Scientist: A lysine on a strand of the target, the PH domain of mouse Son of sevenless homolog 1, meets both chains of this antibody Fv.

The target sequence is: FIMEGTLTRVGAKHERHIFLFDGLMICCKSNHGQPRLPGASSAEYRLKEKFFMRKVQINDKDDTSEYKHAFEIILKDGNSVIFSAKSAEEKNNWMAALISLQYRS

The starting design is: VH: EVQLVQSGAEVKKPGESLKISCKGSGYSFALYYMGWVRQMPGKGLEWMGIIRLIYNDKRYSPSFQGQVTISADKSITTAYLQWSSLKASDTAMYYCARMTSQGGDPEDTLWGQGTLVTVSS VL: DIVMTQTPLSSPVTLGQPASISCRSSQSLLDFYGQTGLSWLQQRPGQPPRLLIYEVSYRASGVPDRFSGSGAGTDFTLKISRVEAEDVGVYYCMQGARLPYTFGGGTKVEIK

Backbone model:
């Protein structure tokens, strides 16, 4: 376990709760507000994205009218995910952590 | 109120041009994808392509590449599907669908009411 | 392109009885994000498609619990535990794991 926090995935409705482990970024959404059903899971979070940090590229993204404080995770197939932080400082902290995990072990 | 409202039914002759529209409202239009789906009479659904507004690009199904043009105007939150020269085989129902990015929140998918296009001599 | 094969093409069912629809993909629908990008759509007569199930097994908002989805790998199933008159229509599986997105051929559910 390295760190956790919250980022917005640009183009998604729900914030992501991020759990950062050695070489692995787990992105979840809260199950909060889901209807309870008989036999339904009571798990607090649902997995949305999983990134193996050595298998992706991390790119800085300039601010636009659509998003600010953003960085991009580019997958091997050329598709990408853009995450937006609440501040430039938070963006830089996330990028530094993620990039450092790409070179560990 | 999140809505997708498509333009009305069209009756056309072969060789005519056509541009149909899909207006999104009640959400951040530029942050979503807008896809187009064809349904020929009595047939299933066919994905035609998508405009990815956040990346300012378009991706077409191979069957529709070069056959139609997908576009959008962010200032009026409207997506378009366009033919330069209609054929009788273009007779179909056309749906727009709001989509998230690949691997996003598929529960946010929303469908327009459809636009019937009839092309006959 | 991922081919989606749906069976049966038609499923006439007595009211109150179960229905089961199969969908097979030509390759795994596990995307690079770790999600399985399989959805089920319902199209009632004269209506646009409607999302029923996303990510294999999650019901969309407002979908009754008599609808359930299951599967893994390349084989997926939609079940209706007790068919009601309002369930008449055509059901499609759809993969959203890789562009171009593709649909199954559809299964018509009707009351016999």
């Amino acid at each position: 376990f390295i760190m956790e926090g919250t980022l917005t995935r640009v183009g998604a409705k729900h914030e992501r709760h991020i759990f950062l482990f050695d070489g692995l970024m787990i992105c979840c959404k809260s199950n909060h507000g889901q209807p309870r059903l008989p036999g339904a899971s009571s798990a607090e979070y649902r997995l949305k994205e999983k990134f193996f940090m050595r298998k992706v590229q991390i790119n800085d993204k300039d601010d636009t009218s659509e998003y600010k404080h953003a960085f991009e995770i580019i997958l091997k197939d050329g598709n990408s995910v853009i995450f937006s932080a609440k501040s430039a400082e938070e963006k830089n902290n996330w990028m530094a952590a993620l990039i450092s995990l790409q070179y560990r072990s | 109120e999140v809505q997708l409202v498509q333009s009305g039914a069209e009756v056309k002759k072969p060789g005519e041009s056509l541009k149909i529209s899909c207006k999104g409202s009640g959400y951040s239009f530029a942050l979503y994808y807008m896809g187009w789906v064809r349904q020929m009479p009595g047939k299933g659904l066919e994905w035609m392509g998508i405009i990815r507004l956040i990346y300012n690009d378009k991706r077409y199904s191979p069957s529709f590449q070069g056959q139609v043009t997908i576009s959008a105007d962010k200032s009026i939150t409207t997506a378009y599907l366009q033919w330069s020269s209609l054929k009788a085989s273009d007779t179909a129902m056309y749906y727009c669908a709001r989509m998230t990015s690949q691997g996003g929140d598929p529960e946010d998918t929303l469908w327009g009411q459809g636009t019937l296009v009839t092309v006959s001599s | 392109d991922i081919v989606m094969t749906q069976t049966p093409l038609s499923s006439p069912v007595t009211l109150g009885q179960p229905a089961s629809i199969s969908c097979r993909s030509s390759q795994s629908l596990l995307d690079f994000y770790g999600q399985t990008g399989l959805s089920w759509l319902q199209q009632r007569p004269g209506q646009p498609p409607r999302l029923l199930i996303y990510e294999v097994s999650y019901r969309a908002s407002g979908v009754p619990d008599r609808f359930s989805g299951s599967g893994a790998g390349t084989d997926f199933t939609l079940k209706i535990s007790r068919v009601e008159a309002e369930d008449v229509g055509v059901y499609y599986c759809m993969q959203g794991a890789r562009l171009p997105y593709t649909f199954g051929g559809g299964t018509k559910v009707e009351i016999k």

How do we follow the mutations?

Colleague: That lysine is Lys48. Target residues have no prefix, while H: and L: mark the antibody's heavy and light chains, each numbered sequentially. All structures and binding effects here are computed predictions, not measurements. Each candidate is built on and compared with the template, the best design so far.

Scientist: What does H:glutamate 107 to tyrosine do in CDR-H3?

Colleague: It ranks worse. H:Glu107 forms salt bridges with Lys29 and Arg46, whereas the tyrosine candidate has no reliable placement on the target. A neutral ring probably cannot replace the negative charge beside these basic residues.

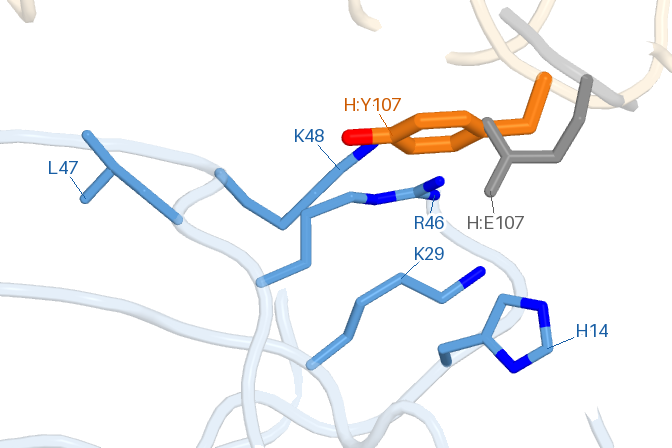
H:glutamate 107 to tyrosine, overlaid on the template's pose, with the old side chain gray, the new one orange, and target residues including Lys29 and Arg46 blue. Dashes in these pictures mark polar contacts in a single prediction; a bond that most other predictions lack is treated as absent in the text.

Scientist: And next door, H:aspartate 108 to valine?

Colleague: Predicted affinity decreases. H:Asp108 rests against Lys13, and with valine the binding geometry is uncertain. An acid plausibly suits that lysine better than a hydrophobic branch does, even without a salt bridge.

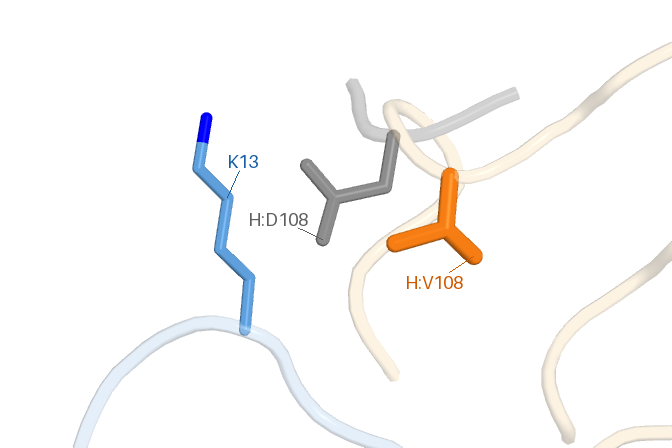
H:aspartate 108 to valine, beside target Lys13.

Scientist: How about H:isoleucine 54 to tyrosine, in CDR-H2?

Colleague: That is expected to hurt. H:Ile54 only grazes Val10, Tyr67 and Ile82. The larger ring may not fit there, but without a dependable structure for this candidate, the contacts don't settle the cause.

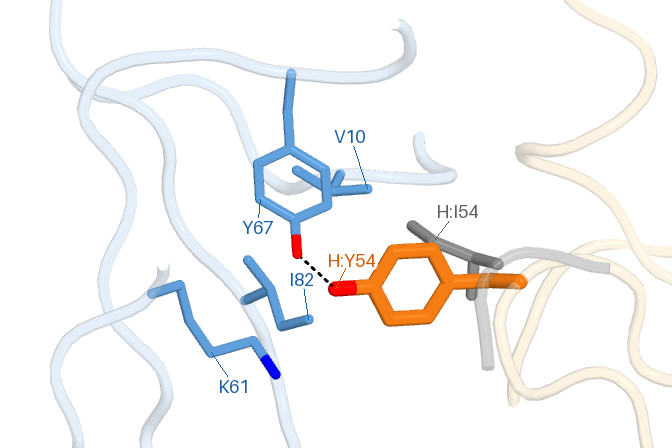
H:isoleucine 54 to tyrosine, with target Val10, Tyr67 and Ile82.

Scientist: What happens with H:aspartate 105 to glutamine, in CDR-H3?

Colleague: It is predicted to weaken binding. H:Asp105 lies against Ala12, hydrogen-bonds to the backbone of Lys13 and His14, and forms salt bridges with Arg16 and Lys48. Glutamine's position is unresolved, but being longer and neutral, it likely fits this network poorly.

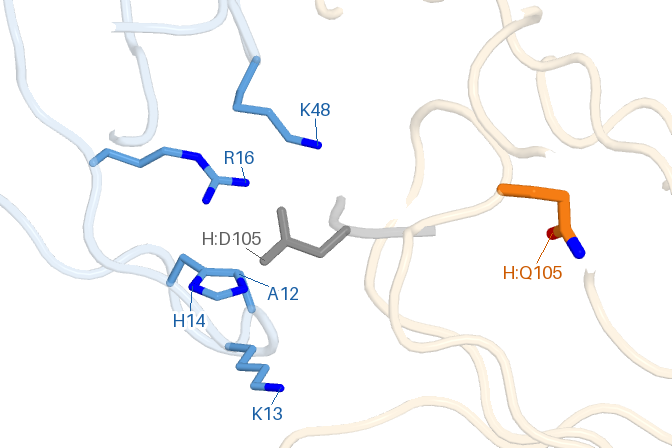
H:aspartate 105 to glutamine, overlaid on the template's pose near target Lys13, His14, Arg16 and Lys48.

Scientist: In CDR-L1, what about L:tyrosine 33 to asparagine?

Colleague: Predicted affinity is lower. L:Tyr33 nestles against Glu49, Phe51, Leu75 and Val81, and its backbone hydrogen-bonds to that of Lys50. No convincing arrangement emerges for asparagine, which is probably too small and polar for this largely hydrophobic patch.

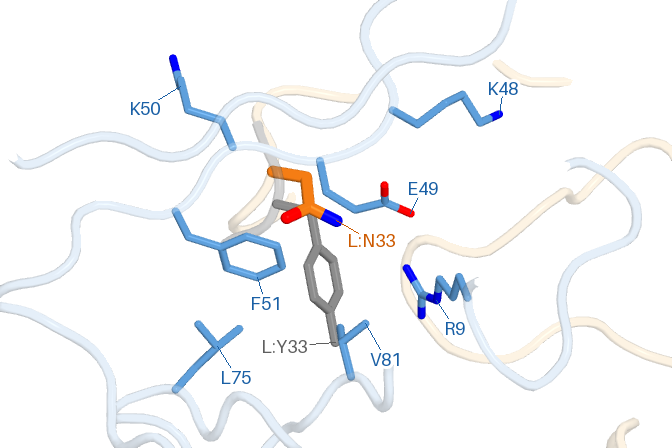
L:tyrosine 33 to asparagine, with target Glu49, Phe51, Leu75 and Val81.

Scientist: And H:tyrosine 55 to leucine, in CDR-H2?

Colleague: This candidate ranks worse, so the starting design remains the template. H:Tyr55 hydrogen-bonds to the side chain and backbone of Ser80. Leucine cannot be placed with confidence, and its lack of a hydroxyl may be the problem.

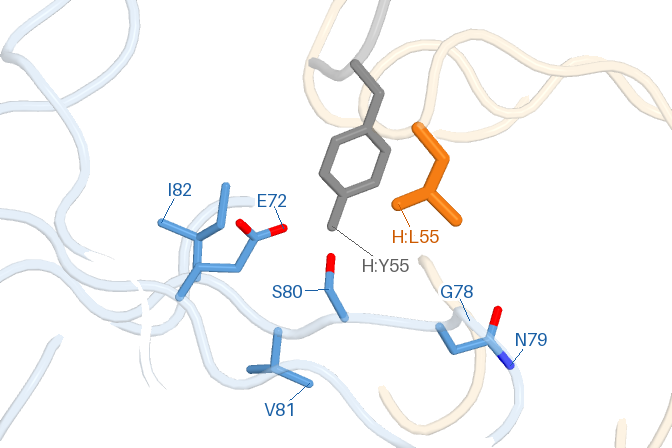
H:tyrosine 55 to leucine, near target Glu72, Ser80 and Ile82.

Scientist: What comes of H:glutamine 102 to proline, in CDR-H3?

Colleague: Predicted affinity increases, and this becomes the template. The backbone hydrogen bond from H:Gln102 to Arg9 gives way to a glancing contact. Elsewhere, H:Arg52 gains a hydrogen bond to Ser80, while H:Tyr55 trades its bond to the Ser80 backbone for bonds to Lys61 and Glu72. Proline restricts the backbone and may settle the antibody in a way that benefits CDR-H2.

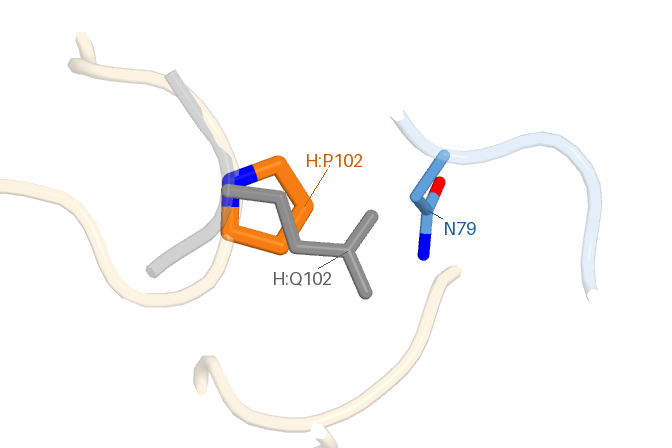
H:glutamine 102 to proline, with target Asn79.

Scientist: How does L:tyrosine 33 to threonine fare?

Colleague: It is expected to hurt. Threonine keeps the contact with Glu49 but loses Phe51, Leu75 and Val81. L:Phe32 picks up Asn79 and Val81, yet the newly gained hydrogen bonds of H:Arg52 and H:Tyr55 disappear. As with asparagine, a small side chain seems unable to cover the patch.

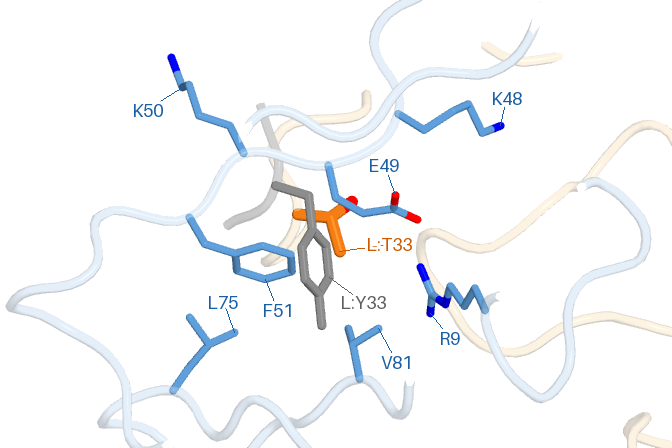
L:tyrosine 33 to threonine, with target Glu49, Phe51, Leu75 and Val81.

Scientist: And H:tyrosine 55 to phenylalanine?

Colleague: Predicted affinity is far lower. In this template, H:Tyr55 leans on Glu72 and hydrogen-bonds to it and Lys61. Phenylalanine removes only the hydroxyl, yet leaves no trustworthy binding arrangement. Together with leucine, this suggests that hydrophobic bulk alone is insufficient here.

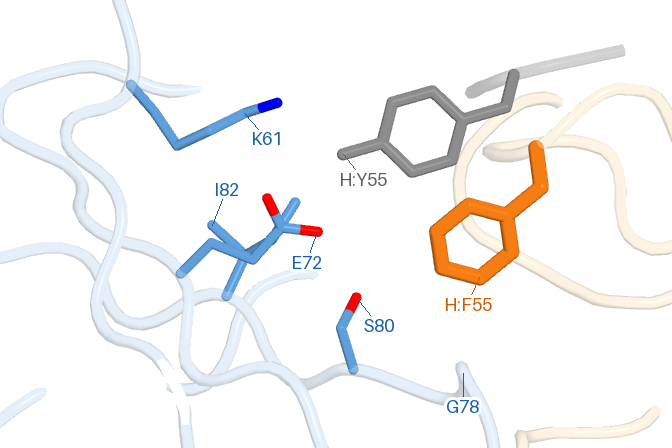
H:tyrosine 55 to phenylalanine, beside target Lys61 and Glu72.

Scientist: What about L:phenylalanine 32 to glutamine, in CDR-L1?

Colleague: It is predicted to strengthen binding and is carried forward. L:Phe32 sits against Asp77, whereas L:Gln32 contacts Leu75. A polar amide may be more comfortable than a hydrophobic ring near that acidic loop residue.

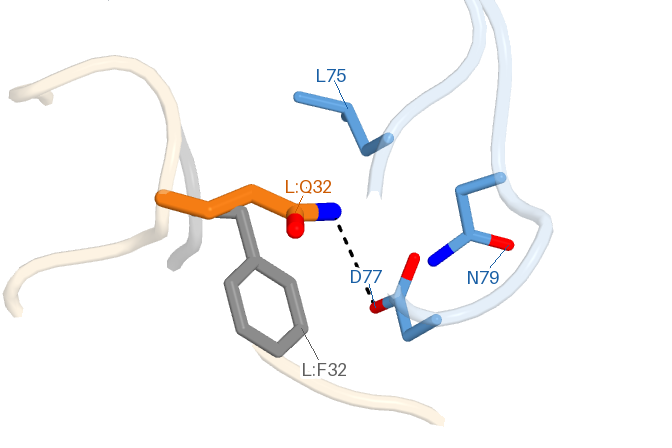
L:phenylalanine 32 to glutamine, with target Leu75, Asp77 and Asn79.

Scientist: What follows from H:glycine 103 to lysine, in CDR-H3?

Colleague: It ranks far worse. H:Gly103 has no persistent target contact in this template, and the lysine candidate's placement is uncertain, so contacts don't explain it. Perhaps the loop needs glycine's flexibility, or positive charge is unwelcome at this basic site.

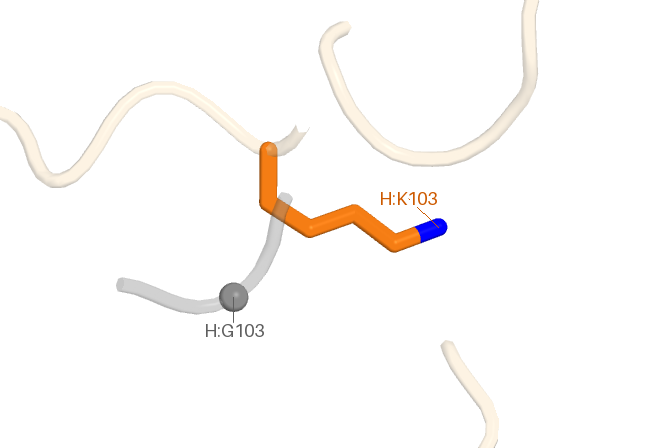
H:glycine 103 to lysine, overlaid on the template's pose, with no target residue close enough to draw.

Scientist: And H:leucine 31 to valine, in CDR-H1?

Colleague: Predicted affinity is about the same, so the template keeps leucine. Both side chains touch Val10 and Glu66, and valine adds Gly11. Either aliphatic residue appears adequate against these target loops.

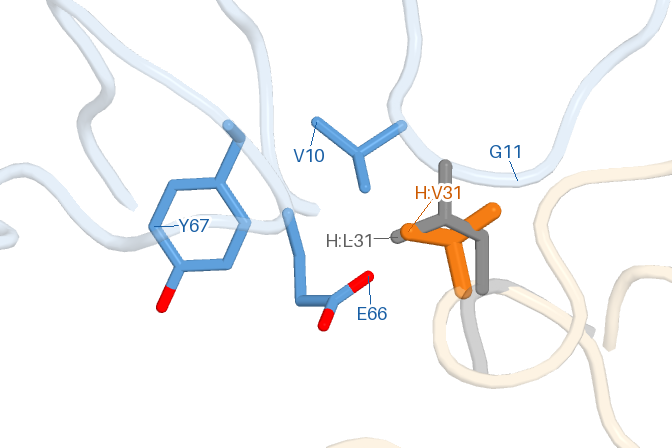
H:leucine 31 to valine, with target Val10, Gly11 and Glu66.

Scientist: How about L:glutamine 35 to valine, in CDR-L1?

Colleague: That is expected to help, and it joins the template. L:Gln35 hydrogen-bonds to the Leu47 backbone and touches Lys48. Valine gives up the bond and packs against both residues, while H:Ile54 gains packing with Ile82. A compact hydrophobic group may suit the leucine and the lysine's hydrocarbon stem.

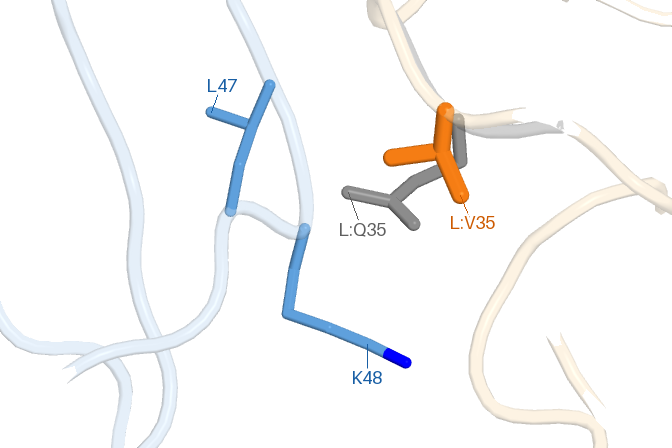
L:glutamine 35 to valine, beside target Leu47 and Lys48.

Scientist: What does L:serine 57 to tyrosine do in CDR-L2?

Colleague: The ranking is essentially unchanged, and serine stays. Neither residue engages the target consistently, which may explain the tolerance. The packing of H:Ile54 against Ile82 is lost without evident cost.

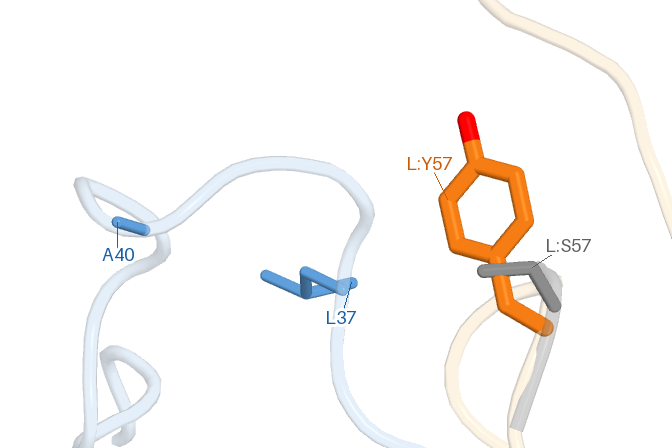
L:serine 57 to tyrosine, with target Leu37 and Ala40.

Scientist: And H:arginine 52 to lysine, in CDR-H2?

Colleague: Predicted affinity decreases sharply, so arginine stays. H:Arg52 hydrogen-bonds to the backbone and side chain of Ser80. Lysine merely brushes Asn79, and H:Arg59 loses its hydrogen bond to that residue. Since the charge is preserved, arginine's reach and branched hydrogen-bonding group probably matter.

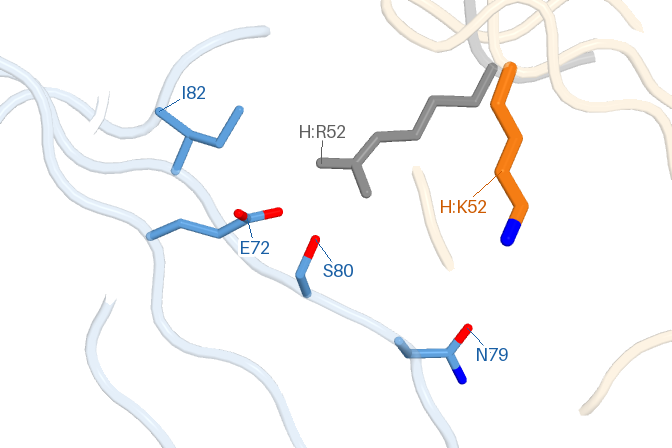
H:arginine 52 to lysine, near target Asn79 and Ser80.

Scientist: Which design is best overall?

Colleague: The one combining H:glutamine 102 to proline, L:phenylalanine 32 to glutamine and L:glutamine 35 to valine. It ranks far better than the start, with moderate confidence in its modelled interface.

Its sequence is: VH: EVQLVQSGAEVKKPGESLKISCKGSGYSFALYYMGWVRQMPGKGLEWMGIIRLIYNDKRYSPSFQGQVTISADKSITTAYLQWSSLKASDTAMYYCARMTSPGGDPEDTLWGQGTLVTVSS VL: DIVMTQTPLSSPVTLGQPASISCRSSQSLLDQYGVTGLSWLQQRPGQPPRLLIYEVSYRASGVPDRFSGSGAGTDFTLKISRVEAEDVGVYYCMQGARLPYTFGGGTKVEIK

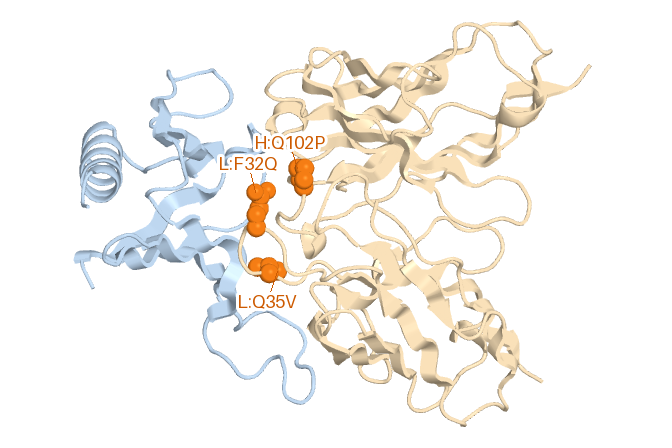
The final complex, with the target pale blue, the antibody pale orange and the mutated side chains as orange spheres.

Scientist: So what does this target want from a binder?

Colleague: The predictions favor acids facing its basic strands. In the final model, H:Asp105 pairs with Arg16 and Lys48, H:Glu107 with Lys29, Arg46 and Lys48, and L:Glu55, which no candidate tests, with Arg46 and Lys48. H:Asp108 lies against Lys13.

They also favor a large aromatic, L:Tyr33, over Phe51, Leu75 and Val81, and specific hydrogen bonds from H:Arg52 to Ser80 and from H:Tyr55 to Lys61 and Glu72. Around these, they prefer compact L:Val35 against Leu47 and Lys48, polar L:Gln32, which hydrogen-bonds to Asp77 in the final model, and H:Pro102 with H:Gly103 in CDR-H3.

They argue against neutralizing those CDR-H3 acids, shrinking L:Tyr33, or putting tyrosine in place of H:Ile54 or lysine in place of H:Gly103. Even conservative swaps, phenylalanine for H:Tyr55 or lysine for H:Arg52, are predicted to weaken binding greatly.